The target is a bacterial HTH cro/C1-type domain-containing protein, or one domain of it: MGLILKNRLKELRARDGINQTELAKLTGVSRQTISLIERGEYTPSVIIAMKVSQVFKESLENVFSLVSTEE

The starting antibody Fv, with heavy (H:) and light (L:) chains numbered sequentially and target residues left unprefixed, is: VH: EVKLLESGPGLVAPSESLSITCTISGFSLTNSAVSWIRQPPGKGLEWLGVIRGSGSKIFNSLFKSRLSITRDNSKSQVFLEMDSLQTDDTAMYYCAKSNAEIGFDYWGQGTSVTVSS VL: EIVMTQSPKFMSTSIGDRVNITCKATQNIEDDLTWYQQKPGQSPQALIFLASKRVTGVPARFTGSGSGTDFTLTINNVKSEDLADYFCLQDYDGPRTFGSGTKLEIK

Backbone model:
């Protein structure tokens, strides 16, 4: 029953030429918080995850996904 | 291997327009942002603008009224257009790939543009 | 726009020397600073990102330090291949802006 929240933040930032500082400003969190989310060390609130997805103009599920740690 | 290559006219008369093509390989234009940067002789680099993987664009406000950036994804090409050139637009013009952390990780070799009567 | 003031403009040094190049920003840019090397006739190559992190493959004699407004690139044990222009880039806000550059020559 292990679930990991994966994200496409690094990929989408490269796609759009946005660094962590710019994403942090646009979503109202610190750059450190963006870094922690990206590395999977901090699970964002639904509000923050939706703001991040809106910056990239992607659906929430296209930016964040749950993956099982089994198999 | 990631590569970018600029191709431009070399010499342009004052008040004319500039068109430069950046041909890329080793990555997709829909997956990375590409910026245009210039370097006047003996001077520092100036960032002109960017086209993002989505196709959206941002321009340096100092040049915004004179610039157009477009692309053709099927040909792997990005285009820079600049209007109303003056002699101080003489520079080496580069296209560069954005990186999520490093700023610009790959640069083209540059194409020299001289604005002279 | 954020202005990056770089010094020195020109430096002549000897093989084995230690060289410091500085960039100062007109406002706090945290650590969103990249150092580039541009060898004669070549396009720029990144050396240091996030003020202090070396790009993979860059020799350990290149180090970056600083945060906020004051940043330093240090080249220890200068080698003949280090002959180049060096400049910084701020990637914090607004139009990306570069330092004016430092030409490093080897005696």
């Amino acid at each position: 029953m292990g679930l990991i929240l994966k994200n496409r933040l690094k990929e989408l930032r490269a796609r759009d030429g946005i660094n962590q500082t710019e994403l942090a400003k646009l979503t109202g969190v610190s750059r450190q918080t963006i870094s922690l989310i990206e590395r999977g060390e901090y699970t964002p609130s639904v509000i923050i995850a939706m703001k991040v997805s809106q910056v990239f103009k992607e659906s929430l599920e296209n930016v964040f996904s749950l993956v099982s740690t089994e198999e | 291997e990631v590569k970018l290559l600029e191709s431009g006219p070399g010499l342009v008369a004052p008040s004319e327009s500039l068109s430069i093509t950046c041909t890329i390989s080793g990555f997709s234009l829909t997956n990375s942002a590409v910026s245009w940067i210039r370097q006047p002789p003996g001077k520092g680099l100036e960032w002109l603008g960017v086209i993002r993987g989505s196709g959206s664009k941002i321009f340096n406000s100092l040049f915004k009224s004179r610039l157009s950036i477009t692309r053709d994804n099927s040909k792997s090409q990005v285009f820079l257009e600049m209007d109303s050139l003056q002699t101080d637009d003489t520079a080496m013009y580069y296209c560069a790939k954005s990186n999520a952390e490093i700023g610009f990780d790959y640069w083209g070799q540059g194409t020299s543009v001289t604005v002279s009567s | 726009e954020i202005v990056m003031t770089q010094s020195p403009k020109f430096m002549s040094t000897s093989i084995g020397d230690r060289v410091n190049i500085t960039c100062k920003a007109t406002q706090n840019i945290e650590d969103d600073l990249t150092w580039y090397q541009q060898k004669p006739g070549q396009s720029p190559q990144a050396l240091i990102f996030l003020a202090s992190k070396r790009v993979t493959g860059v020799p350990a004699r290149f180090t970056g330090s600083g945060s906020g407004t004051d940043f330093t690139l240090t080249i220890n044990n200068v080698k003949s291949e280090d002959l180049a222009d060096y400049f910084c880039l701020q990637d914090y806000d607004g139009p990306r802006t570069f330092g004016s550059g430092t030409k490093l020559e080897i005696k």

All structures and binding effects described here are model predictions, not experimental findings.

The first step changes H:Asn31 to Gly in CDR-H1 and H:Ser54 to Glu in CDR-H2, and predicted binding deteriorates. The mutations remove an amide and add a negative charge, but neither the variant nor the start docks reliably, so no contact explains the decline. The start remains the running best.

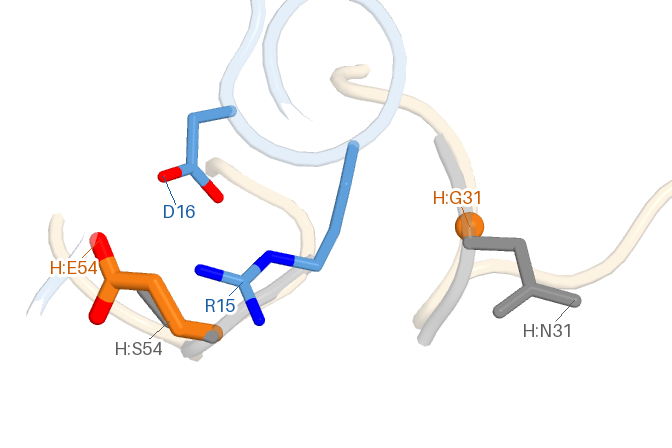
H:Asn31 to Gly and H:Ser54 to Glu near Arg15 and Asp16, with old side chains gray, new ones orange and target residues blue. The close-ups each come from a single predicted structure, whose polar contacts are dashed; only those that persist from model to model count as bonds in the text.

Under H:Arg52 to Tyr in CDR-H2 and L:Glu30 to Trp in CDR-L1, the interface is expected to weaken. Aromatic rings replace charges at both positions, the placement stays uncertain, and the pair is dropped.

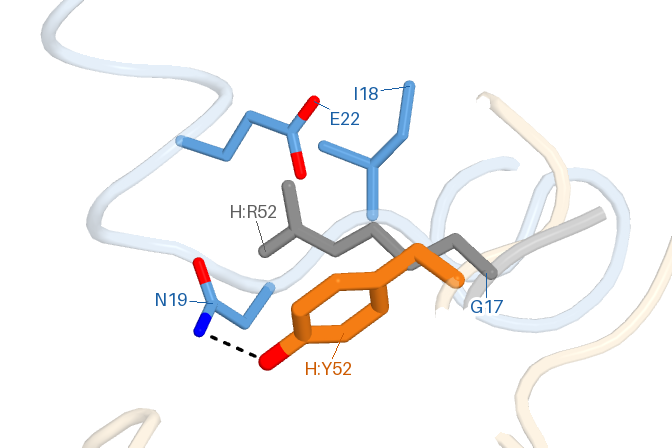
H:Arg52 to Tyr near Gly17, Ile18, Asn19 and Glu22, with the old binder superposed on the new pose.

According to the model, H:Ala33 to Gly in CDR-H1 with L:Leu50 to Ile in CDR-L2 likely diminishes binding. Losing a methyl group and moving a branch point are modest changes, and no dependable pose shows why they matter.

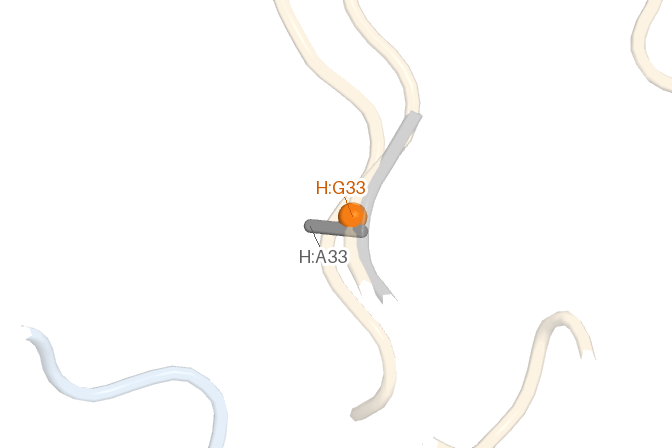
H:Ala33 to Gly, with the old binder superposed on the new pose and no target residue near enough to draw.

Predicted binding after H:Ser32 to Lys in CDR-H1 and H:Ser98 to Thr in CDR-H3 falls below that of the start. Both side chains grow and one gains a charge, but the binder still has no settled position.

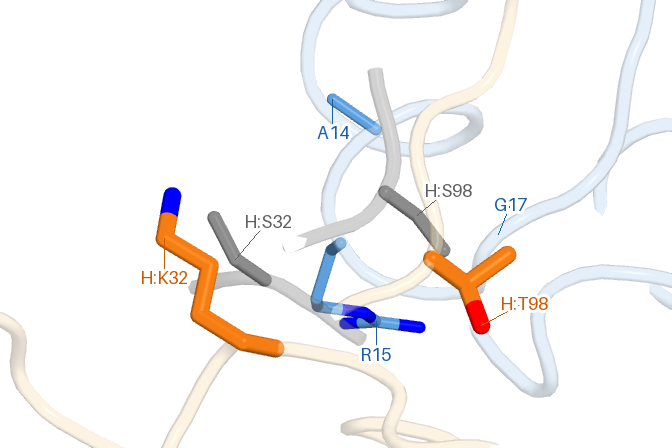
H:Ser32 to Lys and H:Ser98 to Thr near Ala14, Arg15 and Gly17.

With L:Asp32 to Glu in CDR-L1 and L:Tyr92 to Asn in CDR-L3, the modelled interface becomes weaker. An acid is lengthened and a ring gives way to a small amide, again without trustworthy contacts to compare.

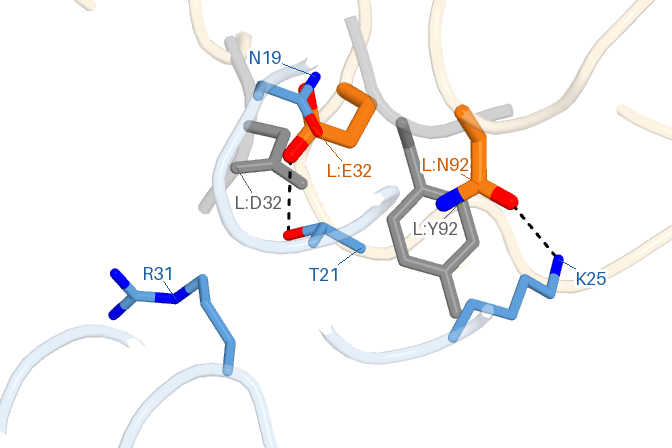
L:Asp32 to Glu and L:Tyr92 to Asn near Asn19, Thr21, Lys25 and Arg31.

The model suggests that H:Ser32 to Asp with H:Arg52 to Tyr reduces binding. Docking remains unresolved. Tyrosine at H:52 has now fared poorly with different partners, which casts suspicion on it without isolating its effect.

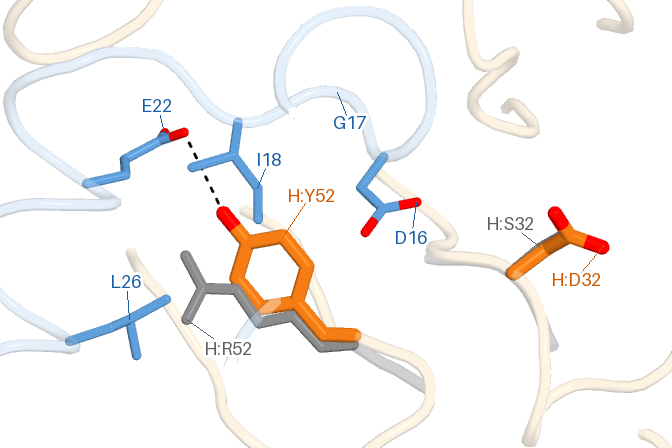
H:Ser32 to Asp and H:Arg52 to Tyr near Asp16, Gly17, Ile18, Glu22 and Leu26, with the old binder superposed on the new pose.

After L:Leu50 to Met and L:Tyr92 to Arg, computed binding worsens. Long, flexible side chains replace a branched one and a ring, and the pose is too uncertain to suggest a cause.

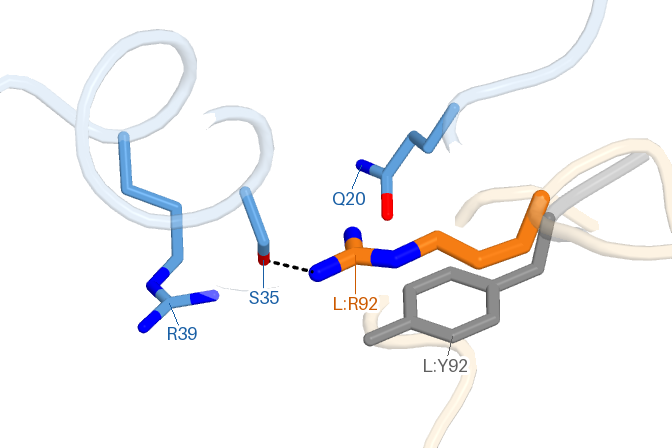
L:Tyr92 to Arg near Gln20, Ser35 and Arg39, with the old binder superposed on the new pose.

Under H:Gly53 to His in CDR-H2 and H:Ala100 to His in CDR-H3, a weaker interface is predicted. Imidazole rings could crowd positions that held very small residues, though no reliable structure confirms this.

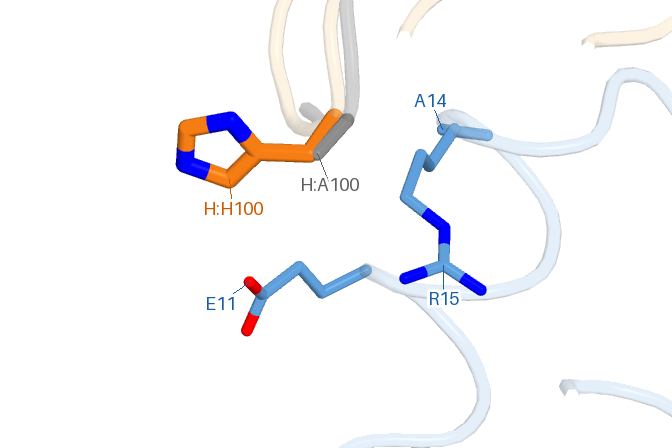
H:Ala100 to His near Glu11, Ala14 and Arg15, with the old binder superposed on the new pose.

By the model's account, H:Ser32 to Thr with H:Gly53 to Lys likely impairs binding. Both add bulk, and replacing glycine restricts the backbone, but the docking is still undetermined. The start remains the running best.

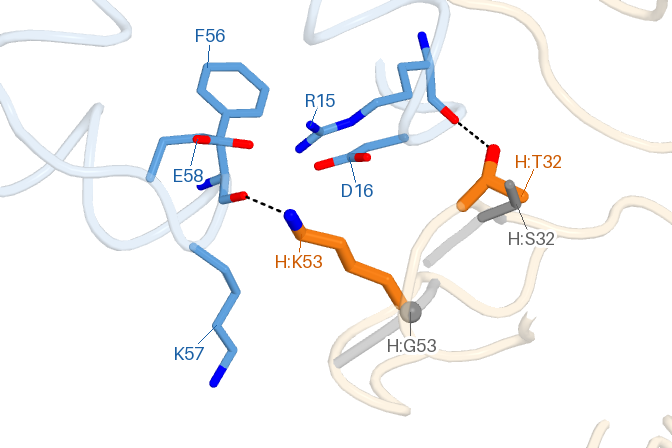
H:Ser32 to Thr and H:Gly53 to Lys near Arg15, Asp16, Phe56, Lys57 and Glu58, with the old binder superposed on the new pose.

Predicted binding after H:Ser98 to Met in CDR-H3 and L:Gly94 to Glu in CDR-L3 improves greatly. A well-defined pose now emerges, in which H:Met98 only grazes Gly17 in a target loop and L:Glu94 lies near the like charge of Glu22. These contacts do not explain the gain. Either mutation might stabilize a useful loop shape, but neither is tested alone. Both enter the running best.

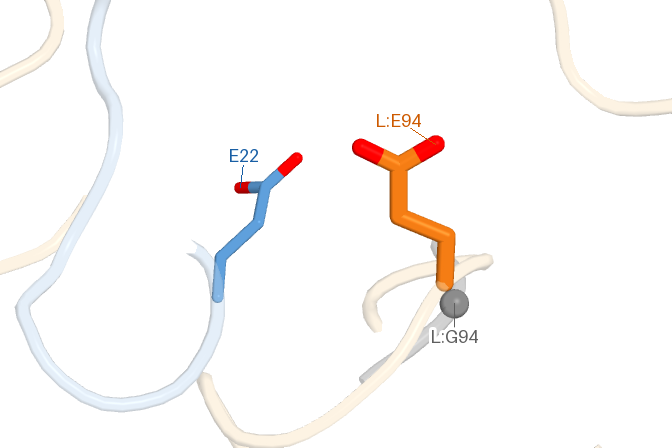
L:Gly94 to Glu beside Glu22.

With H:Ser32 to Trp and L:Asp32 to Glu, the interface is expected to become far weaker. In the running best, H:Ser32 brushes Ala14 and Arg15, while L:Asp32 rests against Thr21 and hydrogen-bonds to it. The variant loses the defined pose altogether. Tryptophan may be too large beside the target helix, or glutamate may overreach the threonine. Both mutations are discarded.

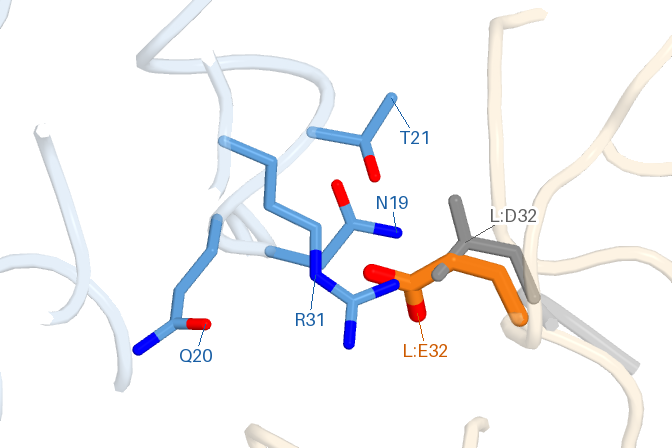
L:Asp32 to Glu near Asn19, Gln20, Thr21 and Arg31, with the variant superposed on the earlier pose.

The model indicates that H:Ile58 to Val in CDR-H2 with L:Asp91 to Asn in CDR-L3 likely enhances binding. Neither residue at H:58 contacts the target consistently. L:Asn91 keeps the backbone hydrogen bond to Asn19 but lacks the aspartate's additional hydrogen bond. Elsewhere, H:Glu101 gains a salt bridge with Arg13, while H:Arg52 loses its salt bridge with Glu22 and its hydrogen bond to the Asp16 backbone. The benefit may come from this rearrangement, although the contacts alone do not establish it. The pair is carried forward.

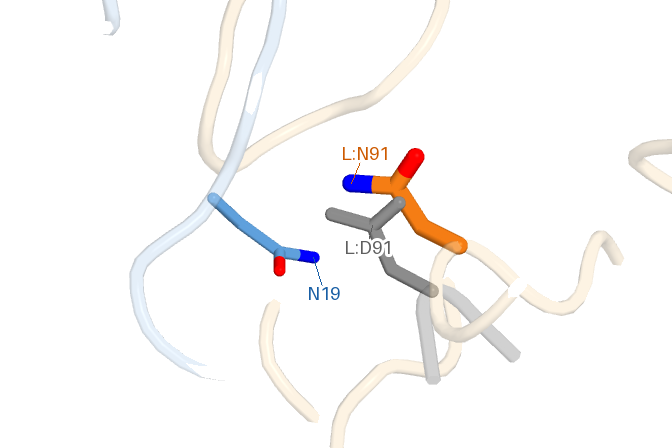
L:Asp91 to Asn beside Asn19.

After L:Glu94 to Tyr and L:Pro95 to Gln, both in CDR-L3, modelled binding improves. The neutral tyrosine lightly touches Glu22, where the glutamate presumably met repulsion. L:95 has no lasting target contact before or after, though removing proline could relax the loop. Charge relief is a plausible but unisolated explanation, and the gain comes despite L:Asp93 losing its salt bridge with Lys25. Both mutations join the running best.

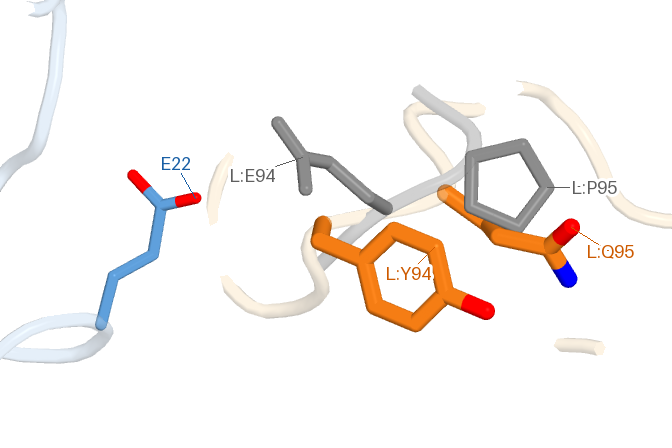
L:Glu94 to Tyr and L:Pro95 to Gln near Glu22.

Under L:Asp93 to Asn and L:Tyr94 to Gly, the predicted interface is neither stronger nor weaker. L:Asn93 lies more fully against Lys25 than the aspartate does, and glycine, like tyrosine, just reaches Glu22. H:Ser54 gains contact with Lys57, while L:Tyr92 loses a backbone hydrogen bond to Lys25. These shifts may cancel, and the ring at L:94 appears dispensable in this pairing. The running best is unchanged.

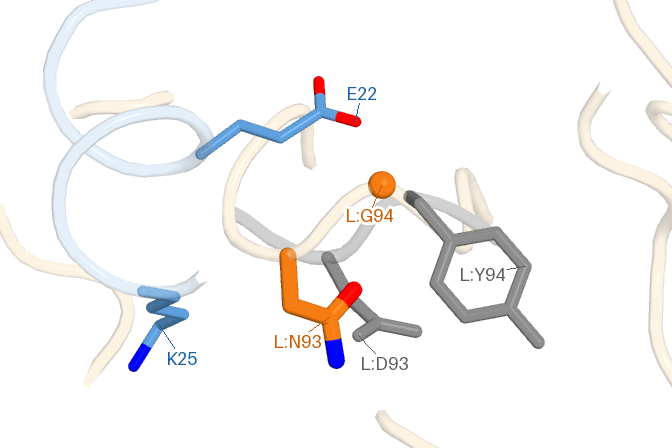
L:Asp93 to Asn and L:Tyr94 to Gly near Glu22 and Lys25.

From the model's output, H:Thr30 to Gln in CDR-H1 with H:Ala100 to Asn likely diminishes binding. H:30 skims Arg15 either way. H:Asn100 retains the alanine's packing on Arg13 and adds a backbone hydrogen bond to it, along with contact with Ala14. The added contacts leave the decline unexplained, although burying a polar amide may cost more than it returns. The pair is not kept.

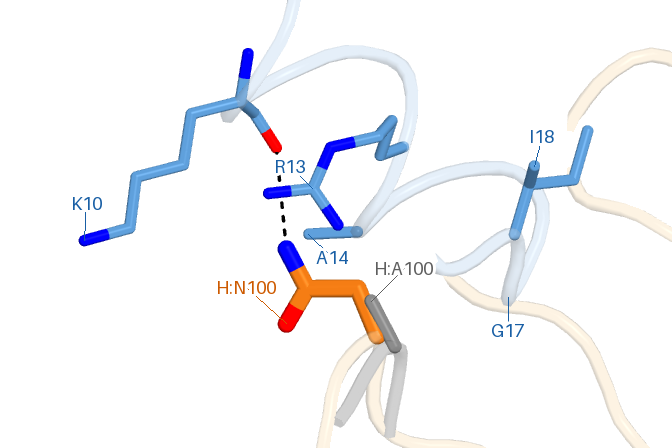
H:Ala100 to Asn near Lys10, Arg13, Ala14, Gly17 and Ile18.

The best design overall carries H:Ile58 to Val, H:Ser98 to Met, L:Asp91 to Asn, L:Gly94 to Tyr and L:Pro95 to Gln. It docks confidently and is predicted to bind far better than the start: VH: EVKLLESGPGLVAPSESLSITCTISGFSLTNSAVSWIRQPPGKGLEWLGVIRGSGSKVFNSLFKSRLSITRDNSKSQVFLEMDSLQTDDTAMYYCAKMNAEIGFDYWGQGTSVTVSS VL: EIVMTQSPKFMSTSIGDRVNITCKATQNIEDDLTWYQQKPGQSPQALIFLASKRVTGVPARFTGSGSGTDFTLTINNVKSEDLADYFCLQNYDYQRTFGSGTKLEIK

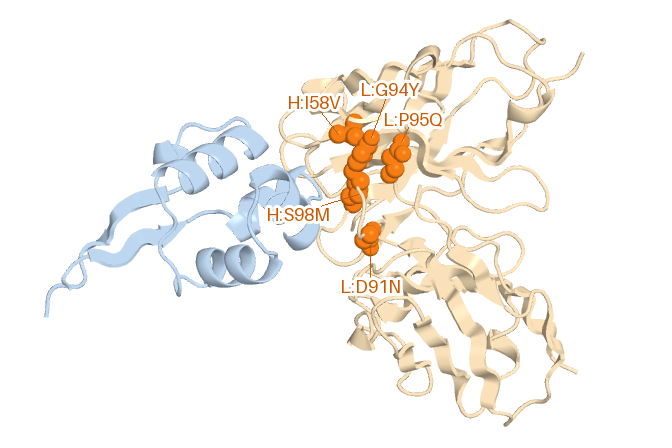
The whole final complex, with the target pale blue, the binder pale orange and side chains that differ from the start as orange spheres.

For this target, the predictions favor complementary charges around a set of backbone hydrogen bonds. Acids at L:Glu30, L:Asp31 and L:Asp32 pair with Arg31, H:Glu101 pairs with Arg13, and L:Arg96 pairs with Glu22. The short acid at L:32 also hydrogen-bonds to Thr21, while aromatic L:Tyr92 lies against Thr21 and Lys25, and the L:Asn91 backbone engages Asn19.

Small residues appear to suit the helix end from Arg13 to Asp16. H:Ala33 and H:Gly53 bond backbone to backbone with Arg15, H:Gly53 and H:Ser54 make backbone hydrogen bonds to Asp16, and H:Ala100 rests on Arg13. Nearby, the long side chain of H:Arg52 covers Asp16 and Ile18, and H:Ser56 meets Lys57.

The predictions also favor keeping methionine at H:98, which arrives with the defined pose, and a neutral residue at L:94 beside Glu22. They discourage enlarging H:Ser32, H:Gly53 or H:Ala100, lengthening L:Asp32, and replacing H:Arg52 or L:Tyr92. Each of these preferences rests on paired mutations, many without a reliable pose, so none is established for a single residue.